Sequence variants of a minibinder designed against Boletus edulis lectin

The target was Boletus edulis lectin, with this sequence: MTYTLPVAIVNDTEDALTVIEKTCWYYANGGAWTEDTGHKLTLTLGGSGTSGMLRIRASSGHIFSVIVGYHNYDFWCDAQVDLHDDDTAVKLHPEYYNGGRLSSQANPSIERKSSAGRTVKVHLQSLPCGIPPVIINYS

The starting design was a 90-residue minibinder: NEEEDAALTRFFNSVADEKGGSDVALLLIEVLENAVRAYDESGEGNREDKEELLRAIQLALEVWEEKGSPEVRERARRLYAYGKRVLRRQ

Predicted complex (target, then binder):
């Protein structure tokens, strides 16, 4: 079953945010990002074992990632902060799978604080509609 | 219940207060409208779930009627009218 999640980036800082990389992880059932604007996207997840990751650069130079996935009837989320230029989503995304070094079961939300004091929060907003919109807050 | 209503109201307010909040509000209106449309097309659904959905739409309208852009206010009003027609059916 395919899940279509609206994703919004809410920027509470004076920095400009740019999505610099989008990746999807799936084995057979697919996934996609569609970008409506630089702060409004749609993530399509093809079923259990799928996820989508964004890598985002702030004009300050801070690079971070956010990920939302679906596993066994539950959505999950995570974020990583203080990424270097070569910490690409192509490299990070697989680390959640196949015995990689990352994992998450966070629902409804998780937040990470950067070394410079920025907060990245990923929130799966519960609405009485069954598929949670994803809110990414940078503050 | 009151705690859930308060949490939703705080969420809808935070969207209205943010830079780019009109675009996020319109996206959320689309999500809620699609949920109403699913009930409209199926004719199914239990009463409690329909009441919860309509309540969330009402809370969104209450916040965005005051703080929303003209487009957000108009879309929220239409969503609530649509929700009432579909979700209050016996």
């Amino acid at each position: 079953m395919t899940y279509t999640l609206p994703v919004a980036i809410v920027n509470d800082t004076e920095d400009a945010l740019t999505v610099i990389e989008k990746t999807c992880w799936y084995y057979a059932n697919g996934g996609a990002w569609t970008e409506d604007t630089g702060h409004k996207l749609t993530l399509t997840l093809g079923g259990s074992g799928t996820s989508g990751m964004l890598r985002i650069r702030a004009s300050s130079g801070h690079i971070f990632s956010v990920i939302v996935g679906y596993h066994n009837y539950d959505f999950w989320c995570d974020a990583q902060v203080d990424l270097h230029d070569d910490d690409t989503a192509v490299k990070l995304h697989p680390e959640y799978y196949n015995g990689g070094r990352l994992s998450s079961q966070a629902n409804p939300s998780i937040e990470r604080k950067s070394s410079a004091g920025r907060t990245v929060k990923v929130h799966l907003q519960s609405l009485p509609c069954g598929i949670p919109p994803v809110i990414i807050n940078y503050s | 219940n009151e705690e859930e209503d308060a949490a939703l109201t705080r969420f809808f307010n935070s969207v209205a207060d943010e830079k780019g909040g009109s675009d996020v509000a319109l996206l959320l209106i689309e999500v809620l409208e699609n949920a109403v449309r699913a009930y409209d097309e199926s004719g199914e659904g239990n009463r409690e779930d329909k009441e919860e959905l309509l309540r969330a739409i009402q809370l969104a309208l209450e916040v965005w009627e005051e703080k929303g852009s003209p487009e957000v206010r108009e879309r929220a009003r239409r969503l609530y009218a649509y929700g009432k027609r579909v979700l209050r059916r016996q």

All structures were computed rather than measured, so every effect on binding described here is a prediction.

The first design changed Glu52 to Gln in the binder's third helix and came out about level with the starting sequence in the prediction. Glutamate had only grazed the target's Pro128, whereas glutamine, similar in size but uncharged, rested against it. The closer contact brought no clear advantage, and the starting design remained the parent sequence.

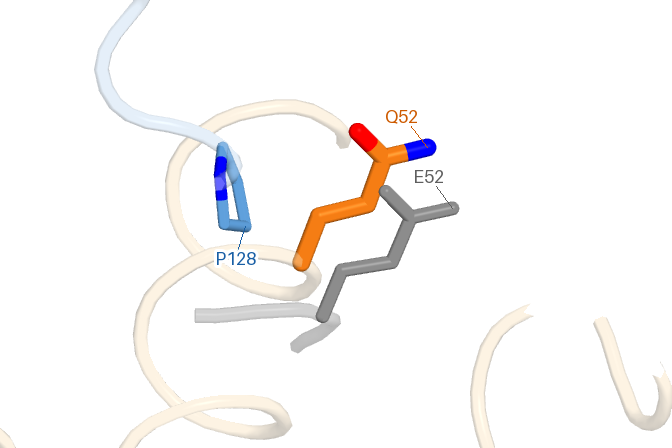
Glu52 to Gln beside the target's Pro128, with the old side chain in gray, the new one in orange and the target in blue. These views use one predicted model apiece and draw its polar contacts as dashes; the discussion ignores those that don't recur across predictions.

Leu53 to Trp, also in the third helix, was predicted to be harmful. Leucine had made only glancing contact with the target's Pro128. With tryptophan, the binder could not be placed on the target with confidence, so there were no new contacts to interpret. The large indole ring may have been hard to accommodate, and the mutation was dropped.

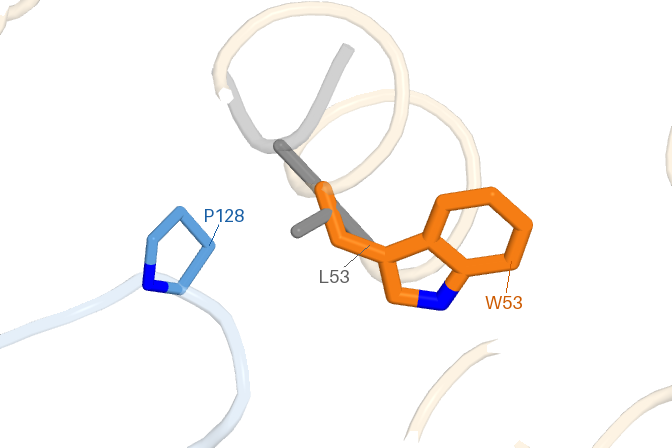
Leu53 to Trp, shown with Pro128 of the target.

Changing Leu27 to Met in the binder's second helix put the design ahead in the prediction. Leucine had rested on the target's Pro6. Methionine kept that contact and also reached Ala8, on the same target strand, and Lys40. Its longer, unbranched side chain probably followed this surface more closely than leucine could. Met27 became part of the parent sequence.

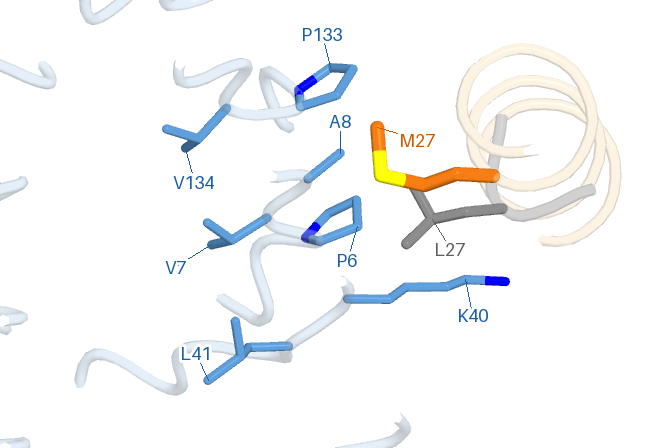
Leu27 to Met among target residues including Pro6, Ala8 and Lys40.

Glu18 to Met, in the loop after the binder's first helix, was predicted to be helpful. Glutamate had brushed the target's Val10 and Asn137 while holding its negative charge near that of the target's Asp12. Methionine settled against Val10. The gain plausibly came from adding a hydrophobic contact while removing a charge repulsion, and the mutation was carried forward.

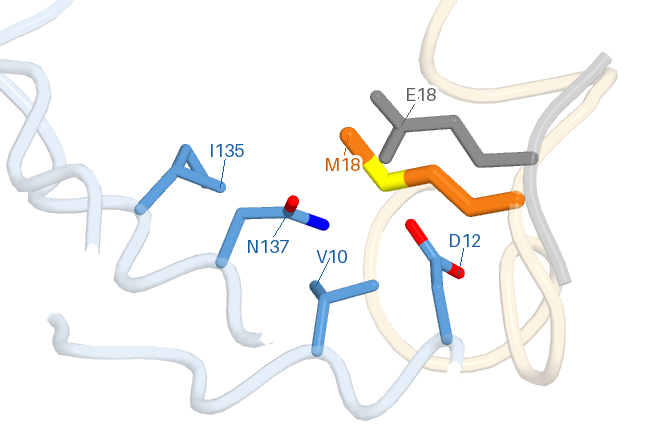
Glu18 to Met with the target's Val10, Asp12, Ile135 and Asn137.

A design with Phe12 to Trp in the first helix finished about even with the parent sequence in the prediction. Phenylalanine had scarcely reached the target's Leu127, and the larger tryptophan lay against it. The contacts did not explain why this made so little difference. The binder kept Phe12.

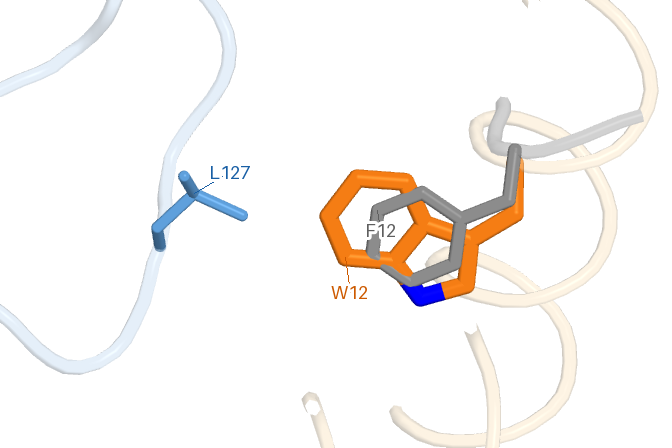
Phe12 to Trp next to the target's Leu127.

Glu52 to Val in the third helix was predicted to be harmless but offered no gain. In this comparison, both glutamate and valine sat against the target's Pro128. Together with the glutamine result, this suggested that the contact depended little on the charge or shape of the side chain. The parent sequence was unchanged.

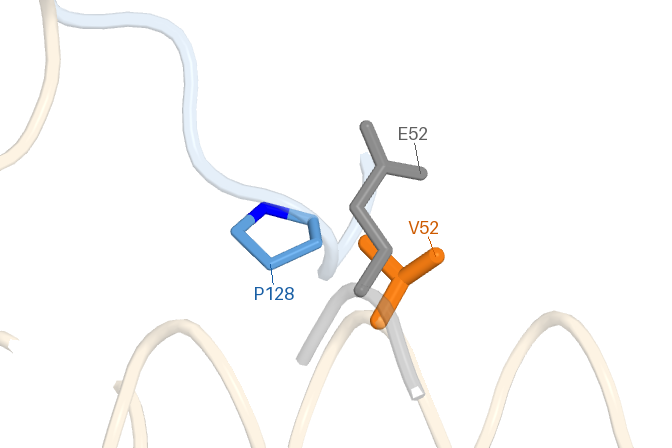
Glu52 to Val alongside Pro128 of the target.

The next design combined Lys19 to Arg in the loop, Met27 to Tyr in the second helix and Leu53 to Tyr in the third, and it came out far behind in the prediction. Lys19 had skimmed the target from Val10 to Thr13, whereas arginine lay against Asp12. Tyr27 kept methionine's contacts with the target's Pro6 and Ala8, reached Lys40 and formed a hydrogen bond to the backbone of Leu41. Tyr53 went beyond leucine's light touch to rest on the target's Pro128 and Cys129.

Elsewhere, the binder's Met18 and Val24 gained contacts with the target's Ile135 and Val10, respectively. These added contacts did not account for the large setback, which could not be assigned to any one mutation. None of the three was kept.

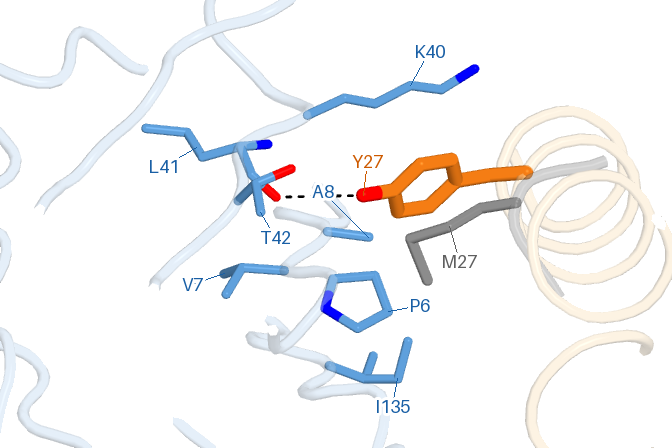
Met27 to Tyr with target residues including Pro6, Ala8, Lys40 and Leu41.

With Ala56 to Ile in the third helix, the design fell behind the parent sequence in the prediction. Both side chains contacted the target's Pro128, but the binder's Glu52, a helical turn away, lost its own contact with that proline. The bulkier, branched isoleucine may have held the target loop away from the helix. Ala56 stayed.

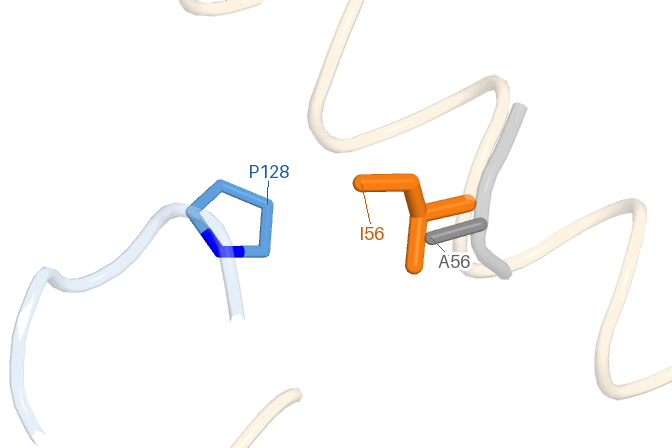
Ala56 to Ile beside the target's Pro128.

Met27 to Val in the second helix was predicted to be very harmful. Valine gave up methionine's contacts with the target's Pro6 and Ala8 and met Lys40 instead, while the binder's Lys19 gained a contact with the target's Asp12. Although hydrophobic, valine is short and branches close to the backbone, so it probably could not span the strand surface that methionine covered. The parent sequence retained Met27.

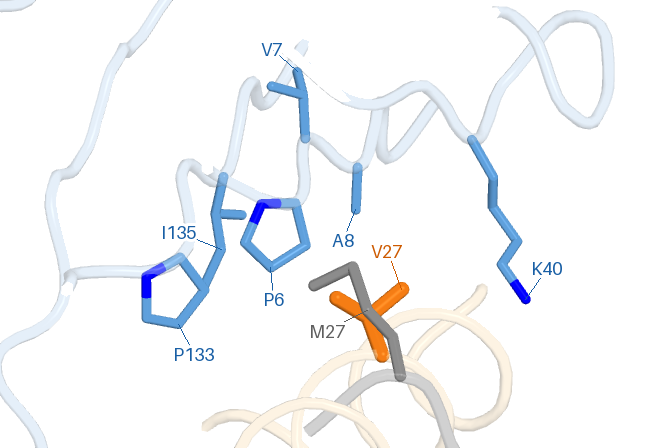
Met27 to Val, with the target's Pro6, Ala8 and Lys40 among the residues drawn.

Phe12 to Leu in the first helix, together with Asp23 to Asn and Val31 to Phe in the second, left the design far behind in the prediction. Phe12 had lightly touched the target's Leu127, and Asp23 its His39 and Lys40, but neither replacement held a consistent contact. Phe31 kept valine's contacts with the target's Pro6 and Pro133 and added Leu127, Cys129 and Ile131. The binder's Glu30 also formed a salt bridge with the target's Lys40. The ring at position 31 may have crowded the interface, but its effect could not be separated from those of the other mutations. All three were discarded.

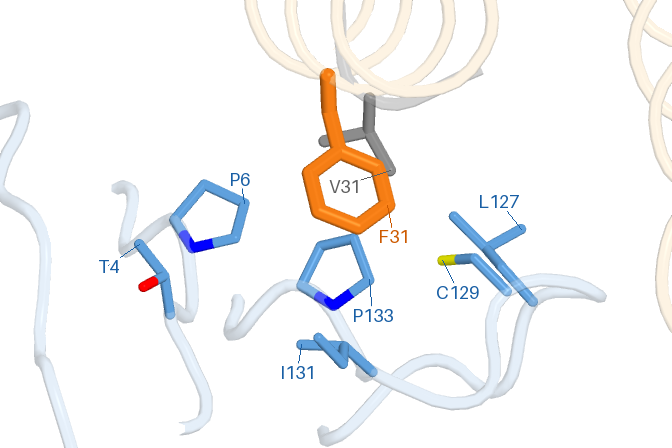
Val31 to Phe with the target's Thr4, Pro6, Leu127, Cys129, Ile131 and Pro133.

One mutation in each helix, Phe11 to Tyr, Met27 to Phe and Ala56 to Tyr, made a combination predicted to be strongly harmful. Tyr11 stayed on the target's Gln125 but lost Ile135. Phe27 extended methionine's contacts from the target's Pro6 and Ala8 to Val7, Pro133 and Ile135, and Tyr56 reached the target's Leu127 as well as Pro128.

The binder's Lys19 and Val24 gained contacts with the target's Asp12 and Val10, respectively, and its Glu30 formed a salt bridge with the target's Lys40, but Met18 came away from Val10. The larger side chains may have shifted how the binder sat, though no single mutation could be blamed. The parent sequence stood.

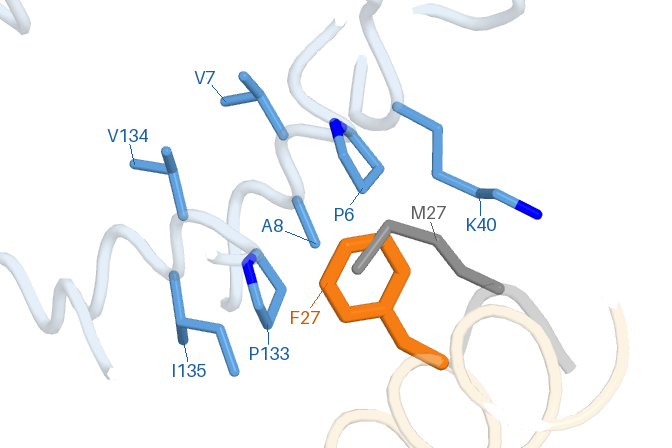
Met27 to Phe amid target residues including Pro6, Val7, Ala8, Pro133 and Ile135.

Leu8 to Met in the first helix came out behind in the prediction. Leucine had lain at the fringe of the target's Gln125, Ser126 and Leu127, and methionine made fuller contact with Leu127. That change gave no evident reason for the setback. The binder kept Leu8.

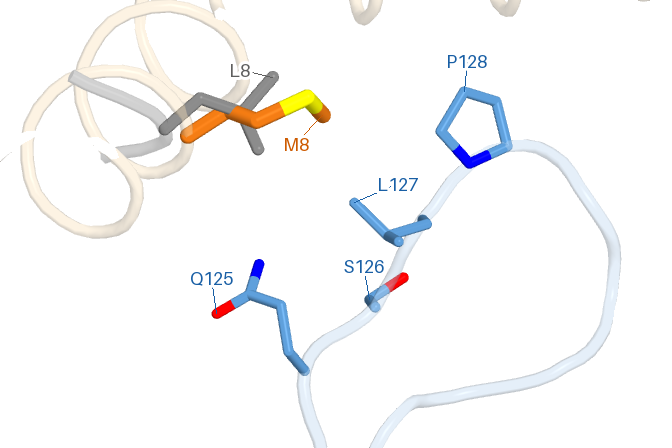
Leu8 to Met near the target loop from Gln125 to Pro128.

Changing Ala7 to Glu in the first helix was predicted to be helpful. Alanine had no consistent contact with the target, and glutamate only just reached its Gln125. So slight a contact hardly explained the gain, although a charged side chain may have suited this position at the edge of the interface. Glu7 joined Met18 and Met27 in the parent sequence.

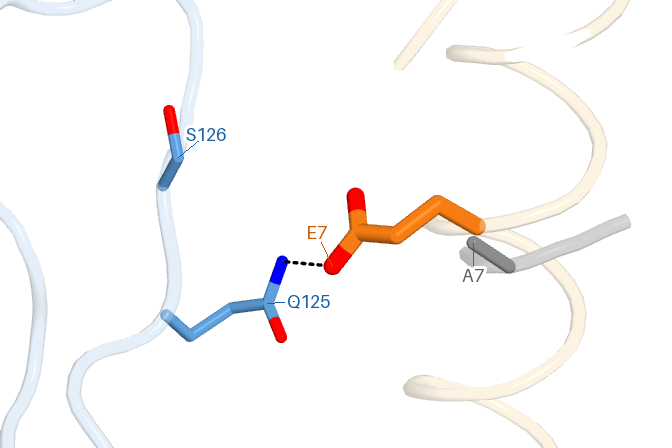
Ala7 to Glu with the target's Gln125 and Ser126.

Met18 to Val in the binder's loop put the design far behind in the prediction. Methionine had rested on the target's Val10, whereas valine made no lasting contact with the target. Both are uncharged and hydrophobic, so the result suggested that avoiding a negative charge was not enough and that this position also needed reach. Met18 was retained.

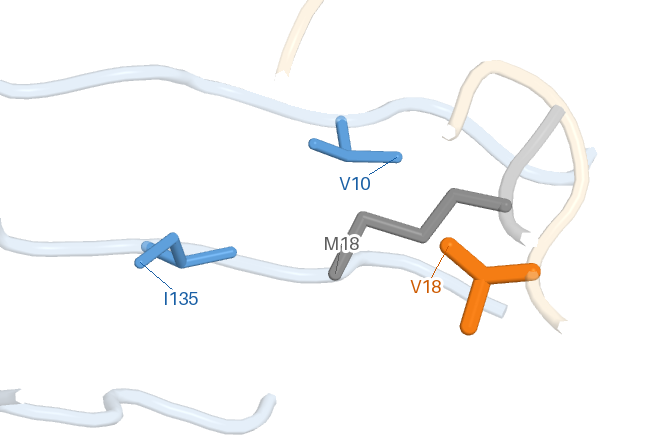
Met18 to Val, shown with Val10 and Ile135 of the target.

Val24 to Arg and Val31 to Tyr in the second helix, combined with Leu53 to Met in the third, were predicted to be very harmful. In the parent sequence, Val24 had skirted the target's Ala8, Val10 and Ile135, Val31 had rested on its Pro6, and Leu53 had grazed its Pro128. The variant gave no reliable arrangement of the complex, so its contacts were unknown. A charge beside nonpolar residues or a large ring at position 31 could have been responsible, but neither was isolated. None of the mutations was adopted.

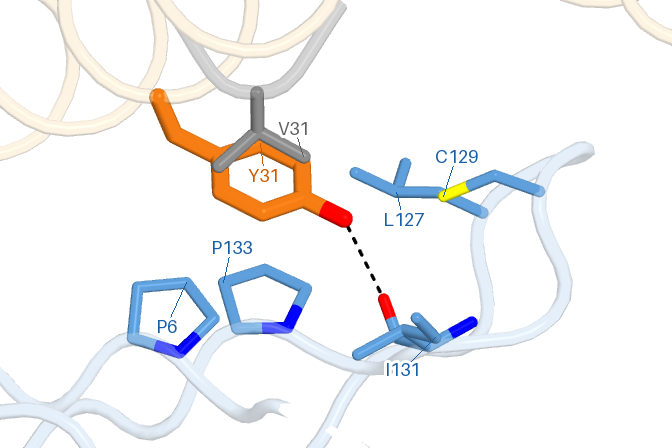
Val31 to Tyr with the target's Pro6, Leu127, Cys129, Ile131 and Pro133.

On its own, Val31 to Lys in the second helix came out far behind in the prediction. Lysine lost valine's contact with the target's Pro6, lying against Cys129 instead and forming a hydrogen bond to the backbone of Ile131. The binder's Met18 and Val24 both gained contact with the target's Ile135. The hydrogen bond probably did not repay the loss of Pro6 and the cost of bringing a charge into largely nonpolar surroundings. Val31 stayed.

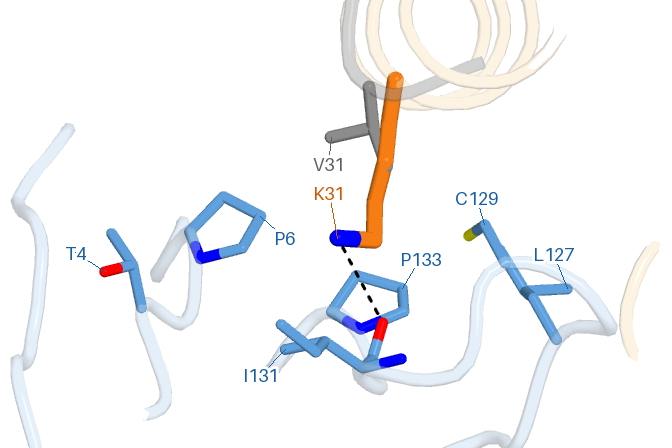
Val31 to Lys among target residues including Pro6, Cys129 and Ile131.

A design carrying Phe11 to Ser in the first helix, Leu28 to Ile in the second and Glu52 to Arg in the third came out ahead in the prediction. Phenylalanine had lain against the target's His123, Gln125 and Ile135, and serine replaced those contacts with a hydrogen bond to Gln125. Leu28 had contacted the target's Pro133, whereas isoleucine met Leu127. Arg52 rested on the target's Pro128 as glutamate had.

The binder's Phe12, Val24 and Met27 also gained contacts with the target's Leu127, Ile135 and Val7, respectively. Removing the ring at position 11 may have let the helices settle closer, but the credit belonged to the three mutations as a group. All were carried forward.

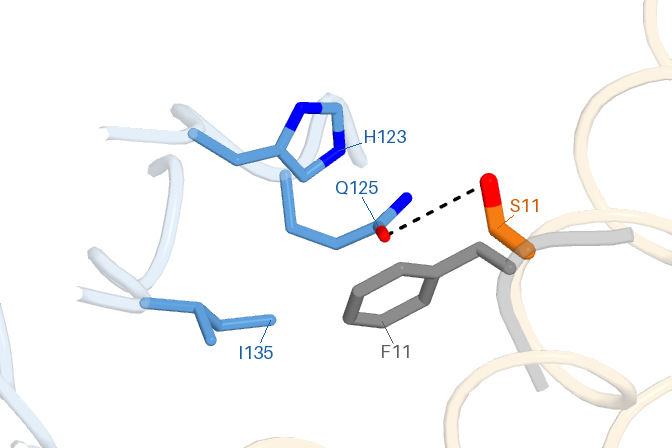
Phe11 to Ser with the target's His123, Gln125 and Ile135.

That design was the best of the series and came out far ahead of the starting sequence in the prediction, with a confidently modeled interface. It carried Ala7 to Glu, Phe11 to Ser, Glu18 to Met, Leu27 to Met, Leu28 to Ile and Glu52 to Arg.

Its sequence was: NEEEDAELTRSFNSVADMKGGSDVALMIIEVLENAVRAYDESGEGNREDKERLLRAIQLALEVWEEKGSPEVRERARRLYAYGKRVLRRQ

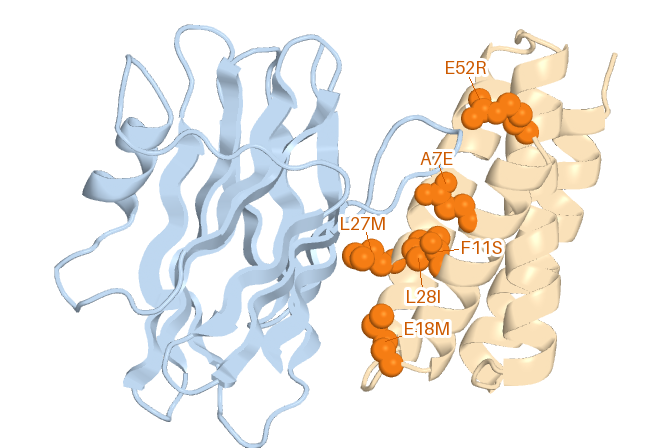
The whole final complex, with the target in pale blue, the binder in pale orange and the side chains that differ from the start as orange spheres.

Overall, the predictions favored a mostly hydrophobic binder face covering the target's strand from Pro6 to Val10 and its stretch from Leu127 to Ile135. The clearest preference was for long, flexible, nonpolar side chains at two binder positions. Methionine at 27 spanned the target's Pro6, Val7, Ala8 and Pro133, and methionine at 18 reached its Val10. Compact side chains were favored at 31, where valine met the target's Pro6, Leu127, Ile131 and Pro133, and at 56, where alanine met its Pro128. Around these, the binder's Phe12, Ile28 and Leu32 gathered on the target's Leu127, while Val24 contacted its Ile135 and Ala35 its Cys129.

At the edges, the predictions accepted polar binder residues. Glutamate was favored over alanine at 7, Lys19 lay against the target's Asp12, and position 52 tolerated varied side chains. Ser11, with its hydrogen bond to the target's Gln125, was supported only in combination with Ile28 and Arg52. The choices predicted to be worth avoiding were valine at 18 or 27, glutamate at 18, lysine at 31, isoleucine at 56, tryptophan at 53 and methionine at 8. Aromatic rings at 27, 31 and 56 appeared only in combined designs, all of which fell far behind, even where the rings touched more of the target.